User: The target is a DUF1653 domain-containing protein from Emdodecavirus.

Target sequence: MIKSYDEITPGYWYMFTSHRPGYTVVQVMIGAFGEWDGVKMVYTIGADEPHEIEVYVPEQFICEVPSPISL

Starting nanobody, numbered sequentially like the target: EVQLLESGGGLVQAGDSLRLSCAASGRTSSINIMGWFRQAPGKEREFVAAIVSDNDNTYYADSVKGRFTISRDNAKNTVYLQMNSLKPEDTAIYYCAADVSSIISLRRFRRNPDYWGQGTQVTVSS

The two are predicted to dock like this:
């Protein structure tokens, strides 16, 4: 079980949704401009904006998965 | 464009409980984080607790963990701070605060939230 944010590396992860049963794939990334430079962020599918990873608890992150997007 | 109104402060004895309320009005649909700060005489304002609107995750300062609980009314833009096992060190003006940033960040909220209430005094006597 994931216990700290340090274990959640940039890439794609299965994450529990906190509101109802189900899992979603999110992108974990490091912010690259302004006040977000160097800050670990999470994009949920369909979102306009990422959020700082602290918005979620570490236990919501299940496992890293391969990128769902072809190059 | 968001107004915050605190209530429920007062004078209590050490070990007592007290519940603060904060009602939000105005453009409340834009609020992403609500929470509480406090400022004791001669000290800097400090973070106490926050709740994230999207998922109801809660966050606390180490000094209040296990004693204070933040919660939100399902039907309203009202946030509560239940304060149990109060100590003289909890004496302060308690401020409600809100953040409307499209990128949700607890770090930004703890540093400088967008909106503040007027404050309510909590005094804990020994």
């Amino acid at each position: 079980m994931i216990k700290s944010y340090d274990e959640i590396t940039p890439g794609y992860w299965y994450m529990f949704t906190s509101h109802r049963p189900g899992y979603t794939v999110v992108q974990v990334m490091i912010g690259a401009f302004g006040e977000w430079d160097g800050v670990k962020m999470v994009y949920t599918i369909g979102a306009d904006e990422p959020h700082e990873i602290e918005v979620y608890v570490p236990e919501q992150f299940i496992c890293e998965v391969p990128s769902p997007i072809s190059l | 464009e968001v107004q915050l109104l605190e209530s429920g402060g007062g004078l209590v004895q050490a070990g007592d409980s007290l519940r603060l309320s904060c009602a939000a009005s105005g453009r409340t649909s834009s609020i992403n984080i609500m929470g509480w700060f406090r400022q004791a005489p001669g000290k800097e304002r400090e973070f106490v607790a926050a709740i994230v609107s999207d998922n109801d995750n809660t966050y606390y300062a180490d000094s209040v963990k296990g004693r204070f609980t933040i919660s939100r009314d399902n039907a309203k833009n009202t946030v509560y701070l239940q304060m149990n096992s109060l100590k003289p060190e909890d004496t302060a003006i308690y401020y409600c605060a809100a953040d409307v940033s499209s990128i949700i960040s607890l770090r930004r909220f703890r540093r400088n939230p967008d909106y503040w209430g007027q404050g309510t005094q909590v005094t804990v006597s020994s």

Expert: Every structure and effect on binding described here is computed, not measured.

User: The first trial is N55D/I104H. Binder N55, in CDR2, hydrogen-bonds to the backbone of target V55. I104, in CDR3, rests against target H51 and V55, and its backbone bonds to H51 and E52. What happens?

Expert: The predicted gain is large, and this becomes the running best. D55 touches target T17 and hydrogen-bonds to Q60 and the S18 backbone. H104 keeps the old contacts except V55, while binder D54 now meets target V55 and Y56. The richer polar network may help, but neither mutation is isolated here.

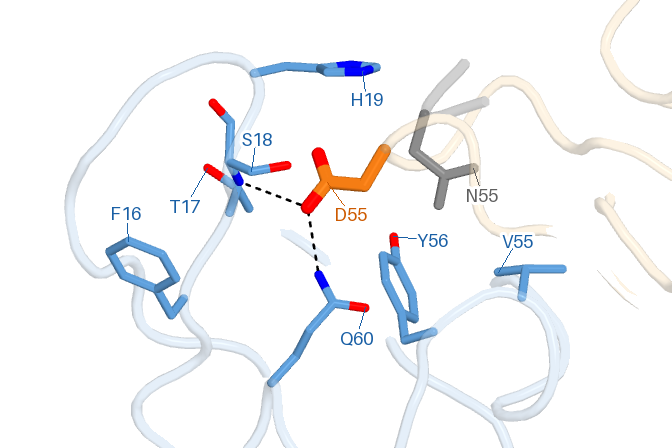
N55D (old side chain gray, new orange) with target residues in blue, including T17, S18, V55 and Q60. Dashes in these pictures mark polar contacts in a single prediction; the text counts only contacts that most of the models share.

User: What about R107G/R110N? These CDR3 arginines form salt bridges with target E52 and E54, respectively.

Expert: Computed binding goes down sharply, and no reliable pose emerges. Removing two positive charges beside acidic target residues is a plausible cause. Both arginines stay.

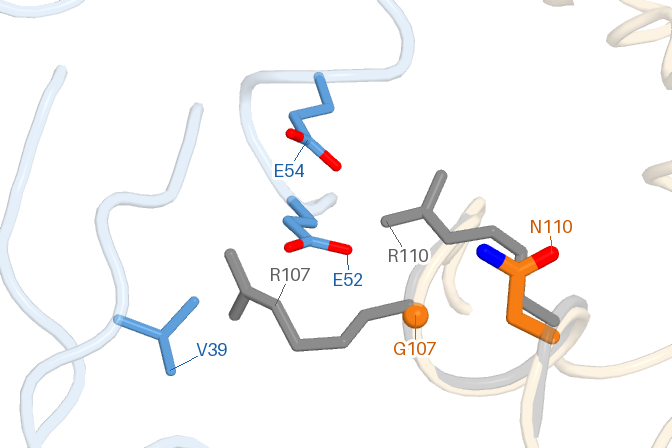
R107G/R110N overlaid on the earlier pose, with target V39, E52 and E54.

User: Binder Y59 hydrogen-bonds to the target backbone at E54 and V55. How does Y59F fare?

Expert: It is predicted to be tolerated, with essentially no change, so the running best stands. F59 lies against target V55 and V57, and this nonpolar contact probably offsets the lost hydroxyl's bonds.

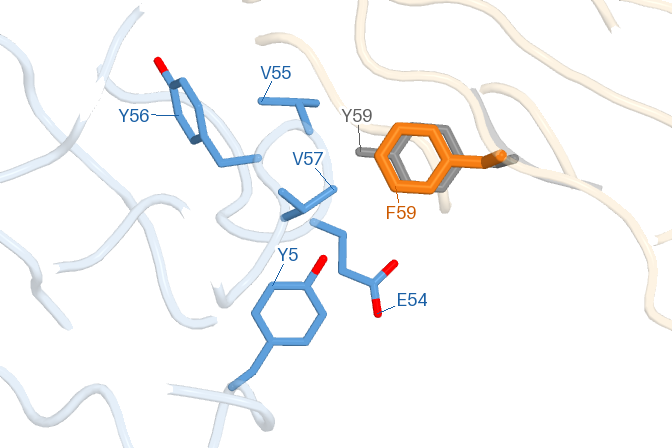
Y59F beside target E54, V55 and V57.

User: And D55Y/L106Y? Binder D55 contacts target T17, S18 and Q60, while L106 touches target E54 and bonds to E52 through its own backbone.

Expert: This variant is expected to be a much weaker binder and is dropped. Y106 keeps leucine's contacts. Y55 lies against target T17, H19 and Y56 but lacks the Q60 bond, and binder D54 loses its packing. That suggests the ring at 55 disturbs CDR2, though Y106 may contribute.

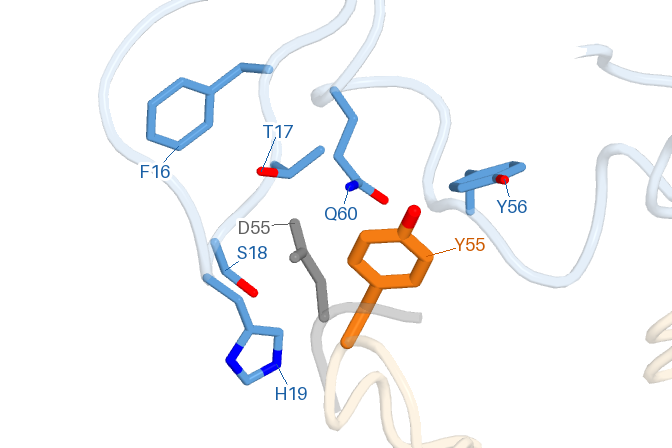
D55Y among target T17, S18, H19, Y56 and Q60.

User: Binder S105 sits against target W36 and E52, hydrogen-bonding to the latter. What does S105Y do?

Expert: It brings a large predicted loss, so serine stays. The binder cannot be placed with confidence, perhaps because a tyrosine ring is too big for the space beside target W36 and E52.

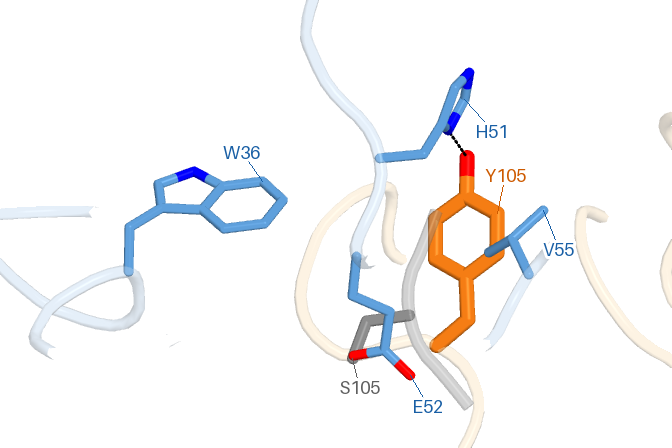
S105Y near target W36, H51 and E52.

User: Next is H104N. Binder H104 leans on target H51, and its backbone bonds to H51 and E52.

Expert: Computed binding goes down, and histidine is retained. N104 keeps those contacts and adds target V55, but binder D54 loses its packing and R110 its salt bridge to target E54. Histidine may seat the loop in a way that supports contacts elsewhere.

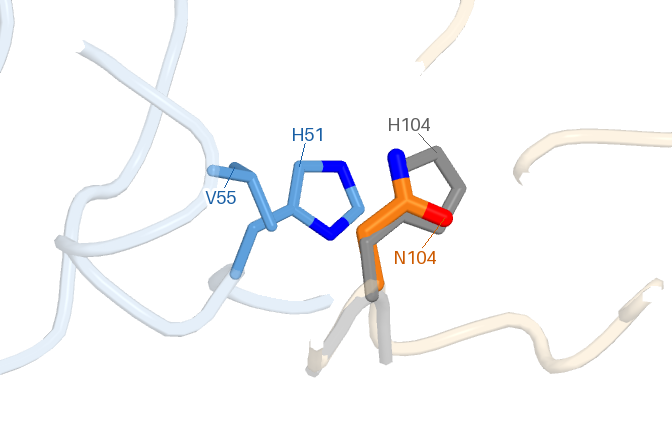
H104N with target H51 and V55.

User: What about R107A alone? Binder R107 holds target E52 through a salt bridge and a backbone hydrogen bond.

Expert: It is predicted to be highly damaging and is not kept. No dependable pose is found. Alanine offers target E52 no polar side-chain partner, which may be the problem.

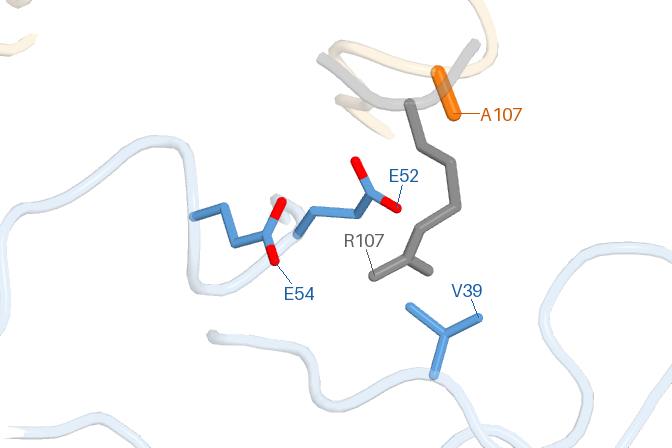
R107A near target V39, E52 and E54.

User: Consider N57Y/I103L/R108L. Binder N57 touches target V57 and bonds to Q60 and the V55 backbone. I103 nestles against target F33, W36 and E49, and R108 pairs with target E35 while resting on W36.

Expert: The predicted loss is large, and the running best is unchanged. The pose is too uncertain to read contacts from. Lost polar bonds or a poorer fit against the target's aromatic rings could each be responsible.

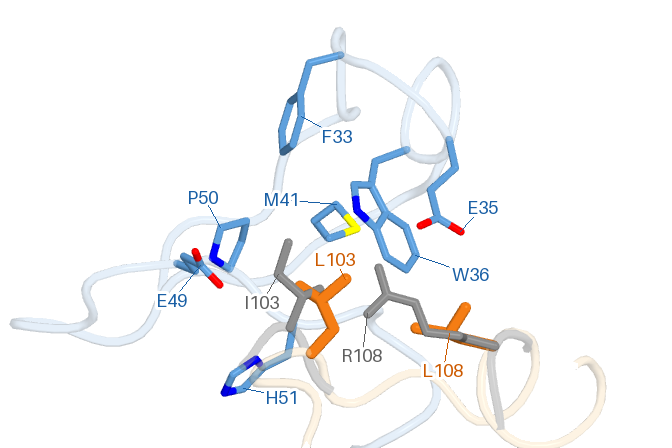
I103L/R108L overlaid on the earlier pose, with target F33, E35, W36 and E49.

User: How does R108G do by itself, given that arginine's contacts with target E35 and W36?

Expert: It is expected to be a weaker binder, so R108 stays. Glycine makes no lasting contact with the target. Binder Y59 gains packing against target E54, apparently too little to replace the salt bridge and the contact with tryptophan.

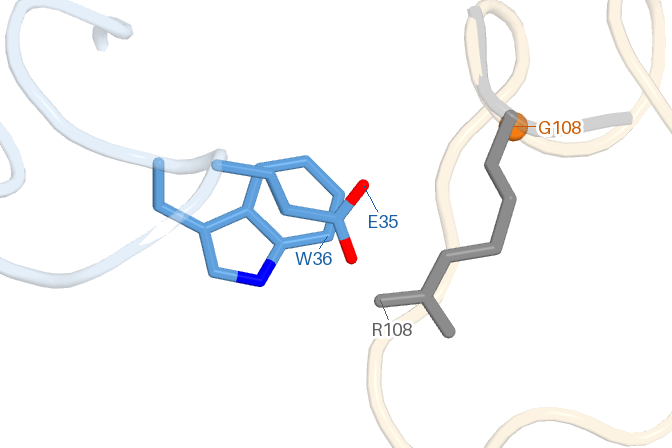
R108G beside target E35 and W36.

User: Now Y59F/S102K/R107S. Binder Y59 bonds to the backbone of target E54 and V55, S102 hydrogen-bonds to target E49, and R107 pairs with target E52.

Expert: The combination is predicted to be advantageous and becomes the running best. F59 again meets target V55 and V57, K102 only grazes target E49 and H51, and binder L106 loses its contact with target E54. S107 keeps the backbone bond to target E52 and replaces the salt bridge with a hydrogen bond. Since glycine and alanine cannot do that, position 107 may need a polar partner for E52 more than a charge. No single mutation can be credited with the gain.

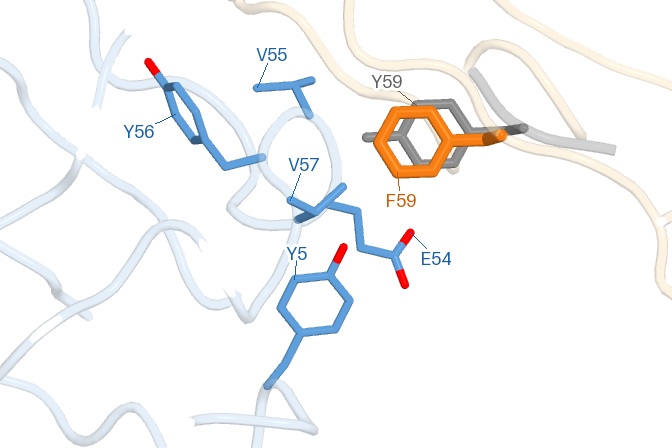
Y59F with target E54, V55, Y56 and V57.

User: What does N57L do? Binder N57 still touches target V57 and bonds to Q60 and the V55 backbone.

Expert: Computed binding goes down steeply, and asparagine stays. L57 touches target Y56 instead, while binder V52 loses contact with target V55 and binder D54 with Y56. Leucine is similar in size, so the amide's hydrogen bonds are probably what matters.

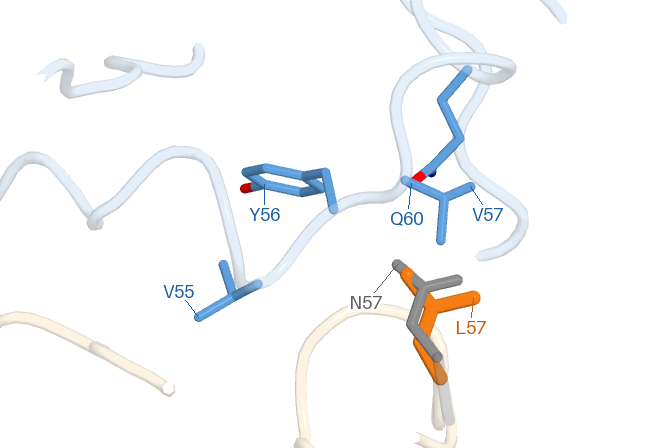
N57L among target V55, Y56, V57 and Q60.

User: And L106M? Binder L106 now has only its backbone bond to target E52.

Expert: This is expected to be a stronger binder, and it takes over as the running best. M106 keeps that bond, and both it and binder F59 now lie against target E54, although a bond from binder D55 to target H19 disappears. Unbranched, flexible methionine may reach along the glutamate more easily than leucine.

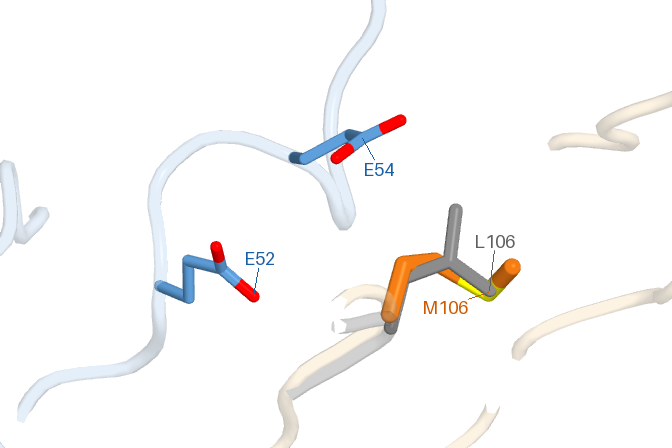
L106M beside target E52 and E54.

User: Next is N57M/H104S/R110Y. Binder N57 contacts target V55, V57 and Q60, H104 engages target H51 and E52, and R110 forms a salt bridge with target E54.

Expert: These mutations together are predicted to be severely damaging, and none is kept. There is no trustworthy pose. Losing the amide at 57 could suffice, judging from N57L, but the histidine ring and the positive charge also go.

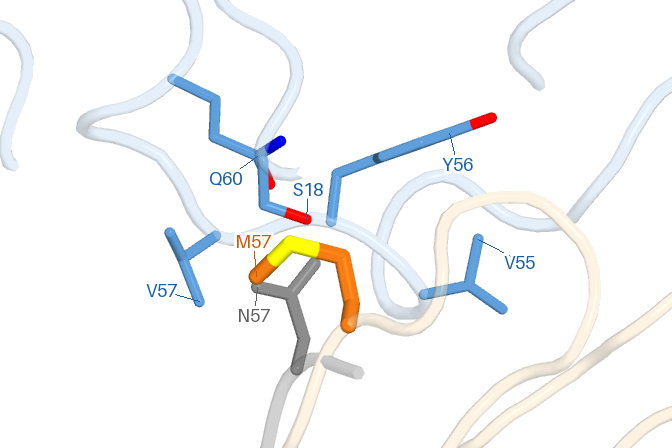
N57M near target V55, Y56, V57 and Q60.

User: Binder F59 rests on target E54, V55 and V57. What happens with F59D?

Expert: The result is a large predicted loss, so F59 remains. The binder finds no convincing placement. Aspartate probably gives up the packing on the valines while putting a negative charge near target E54.

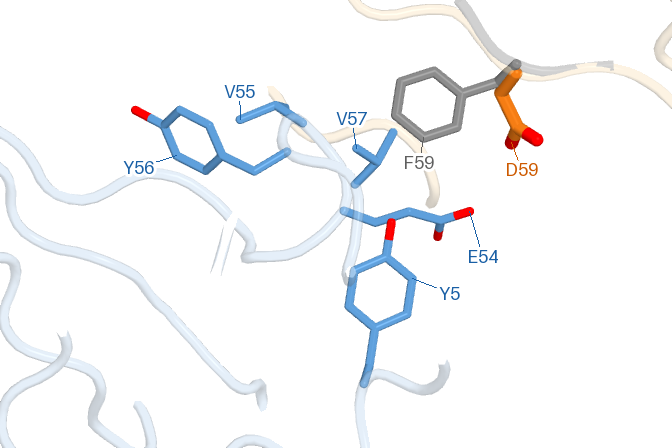
F59D overlaid on the earlier pose, with target E54, V55 and V57.

User: What about D56Y/S105G? Binder D56 has no stable target contact, while S105 touches target W36 and hydrogen-bonds to E52.

Expert: Computed binding goes down, and the pair is dropped. Y56 also makes no lasting contact, and G105 only brushes the target. A few contacts appear elsewhere, but binder H104 loses its backbone bond to target H51. Removing serine's side chain is the likelier cause, though it is not isolated.

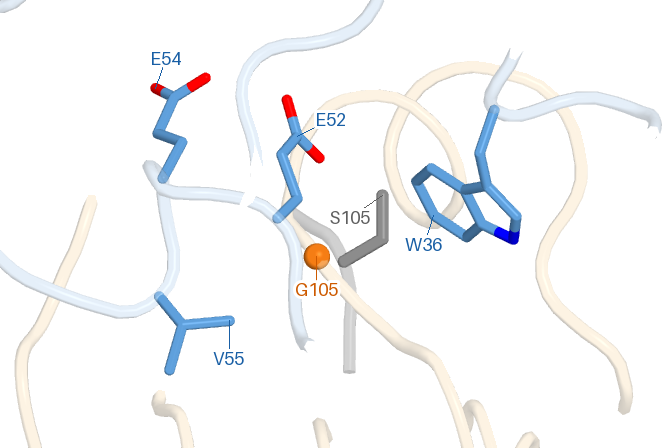
S105G near target W36, E52, E54 and V55.

User: How does D54Q/D55N fare? Binder D54 lies against target V55 and Y56, and D55 touches target T17 and bonds to Q60.

Expert: It is predicted to be damaging, so both aspartates stay. Q54 merely skims the target, and N55 returns to its original bond with the target V55 backbone. This fits a role for the D55 bond to target Q60, although the lost packing at 54 may also count.

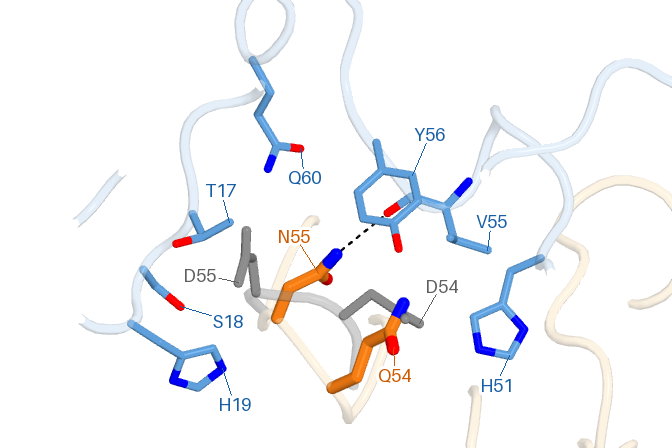
D54Q/D55N with target T17, V55, Y56 and Q60.

User: And D55E/S105R? Binder D55 contacts target T17 and Q60, and S105 contacts target W36 and E52.

Expert: This variant is expected to be a far weaker binder, leaving the running best in place. Its pose is unresolved. Arginine may crowd position 105, as tyrosine seems to, despite the nearby acid, and the longer glutamate may fit poorly at 55.

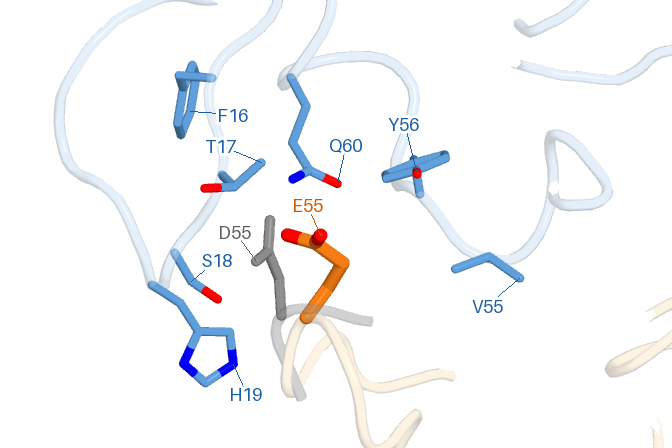
D55E among target T17, S18, H19 and Q60.

User: Which design is best overall?

Expert: The design carrying N55D/Y59F/S102K/I104H/L106M/R107S is expected to be a much stronger binder than the start, with moderate confidence in its modelled interface.

Final sequence: EVQLLESGGGLVQAGDSLRLSCAASGRTSSINIMGWFRQAPGKEREFVAAIVSDDDNTFYADSVKGRFTISRDNAKNTVYLQMNSLKPEDTAIYYCAADVSKIHSMSRFRRNPDYWGQGTQVTVSS

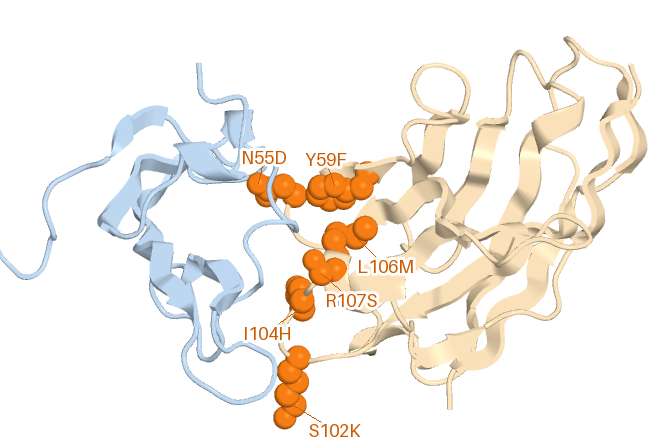
The final complex, with the target pale blue, the binder pale orange and side chains that differ from the start as orange spheres.

User: What does this target want from a binder?

Expert: The predictions favor a binder that holds the target loop from E49 to V57 with both CDR2 and CDR3. In CDR2, they favor short polar side chains, D55 and N57, bonding to target Q60, with D54 packed alongside and an aromatic ring at 59.

In CDR3, they favor histidine at 104 against target H51, a small hydrogen-bonding serine at 105, flexible methionine at 106, and serine or arginine at 107 to engage target E52. Binder I103 covers target F33 and W36, and R110 pairs with target E54, though neither is mutated alone. R108 is preferred over glycine, even though it has no steady contact in the final model.

The predictions disfavor a nonpolar residue at 57, an acid at 59, bulk at 105 and alanine at 107. Larger side chains at 55 also look risky, but that evidence comes only from combined mutations.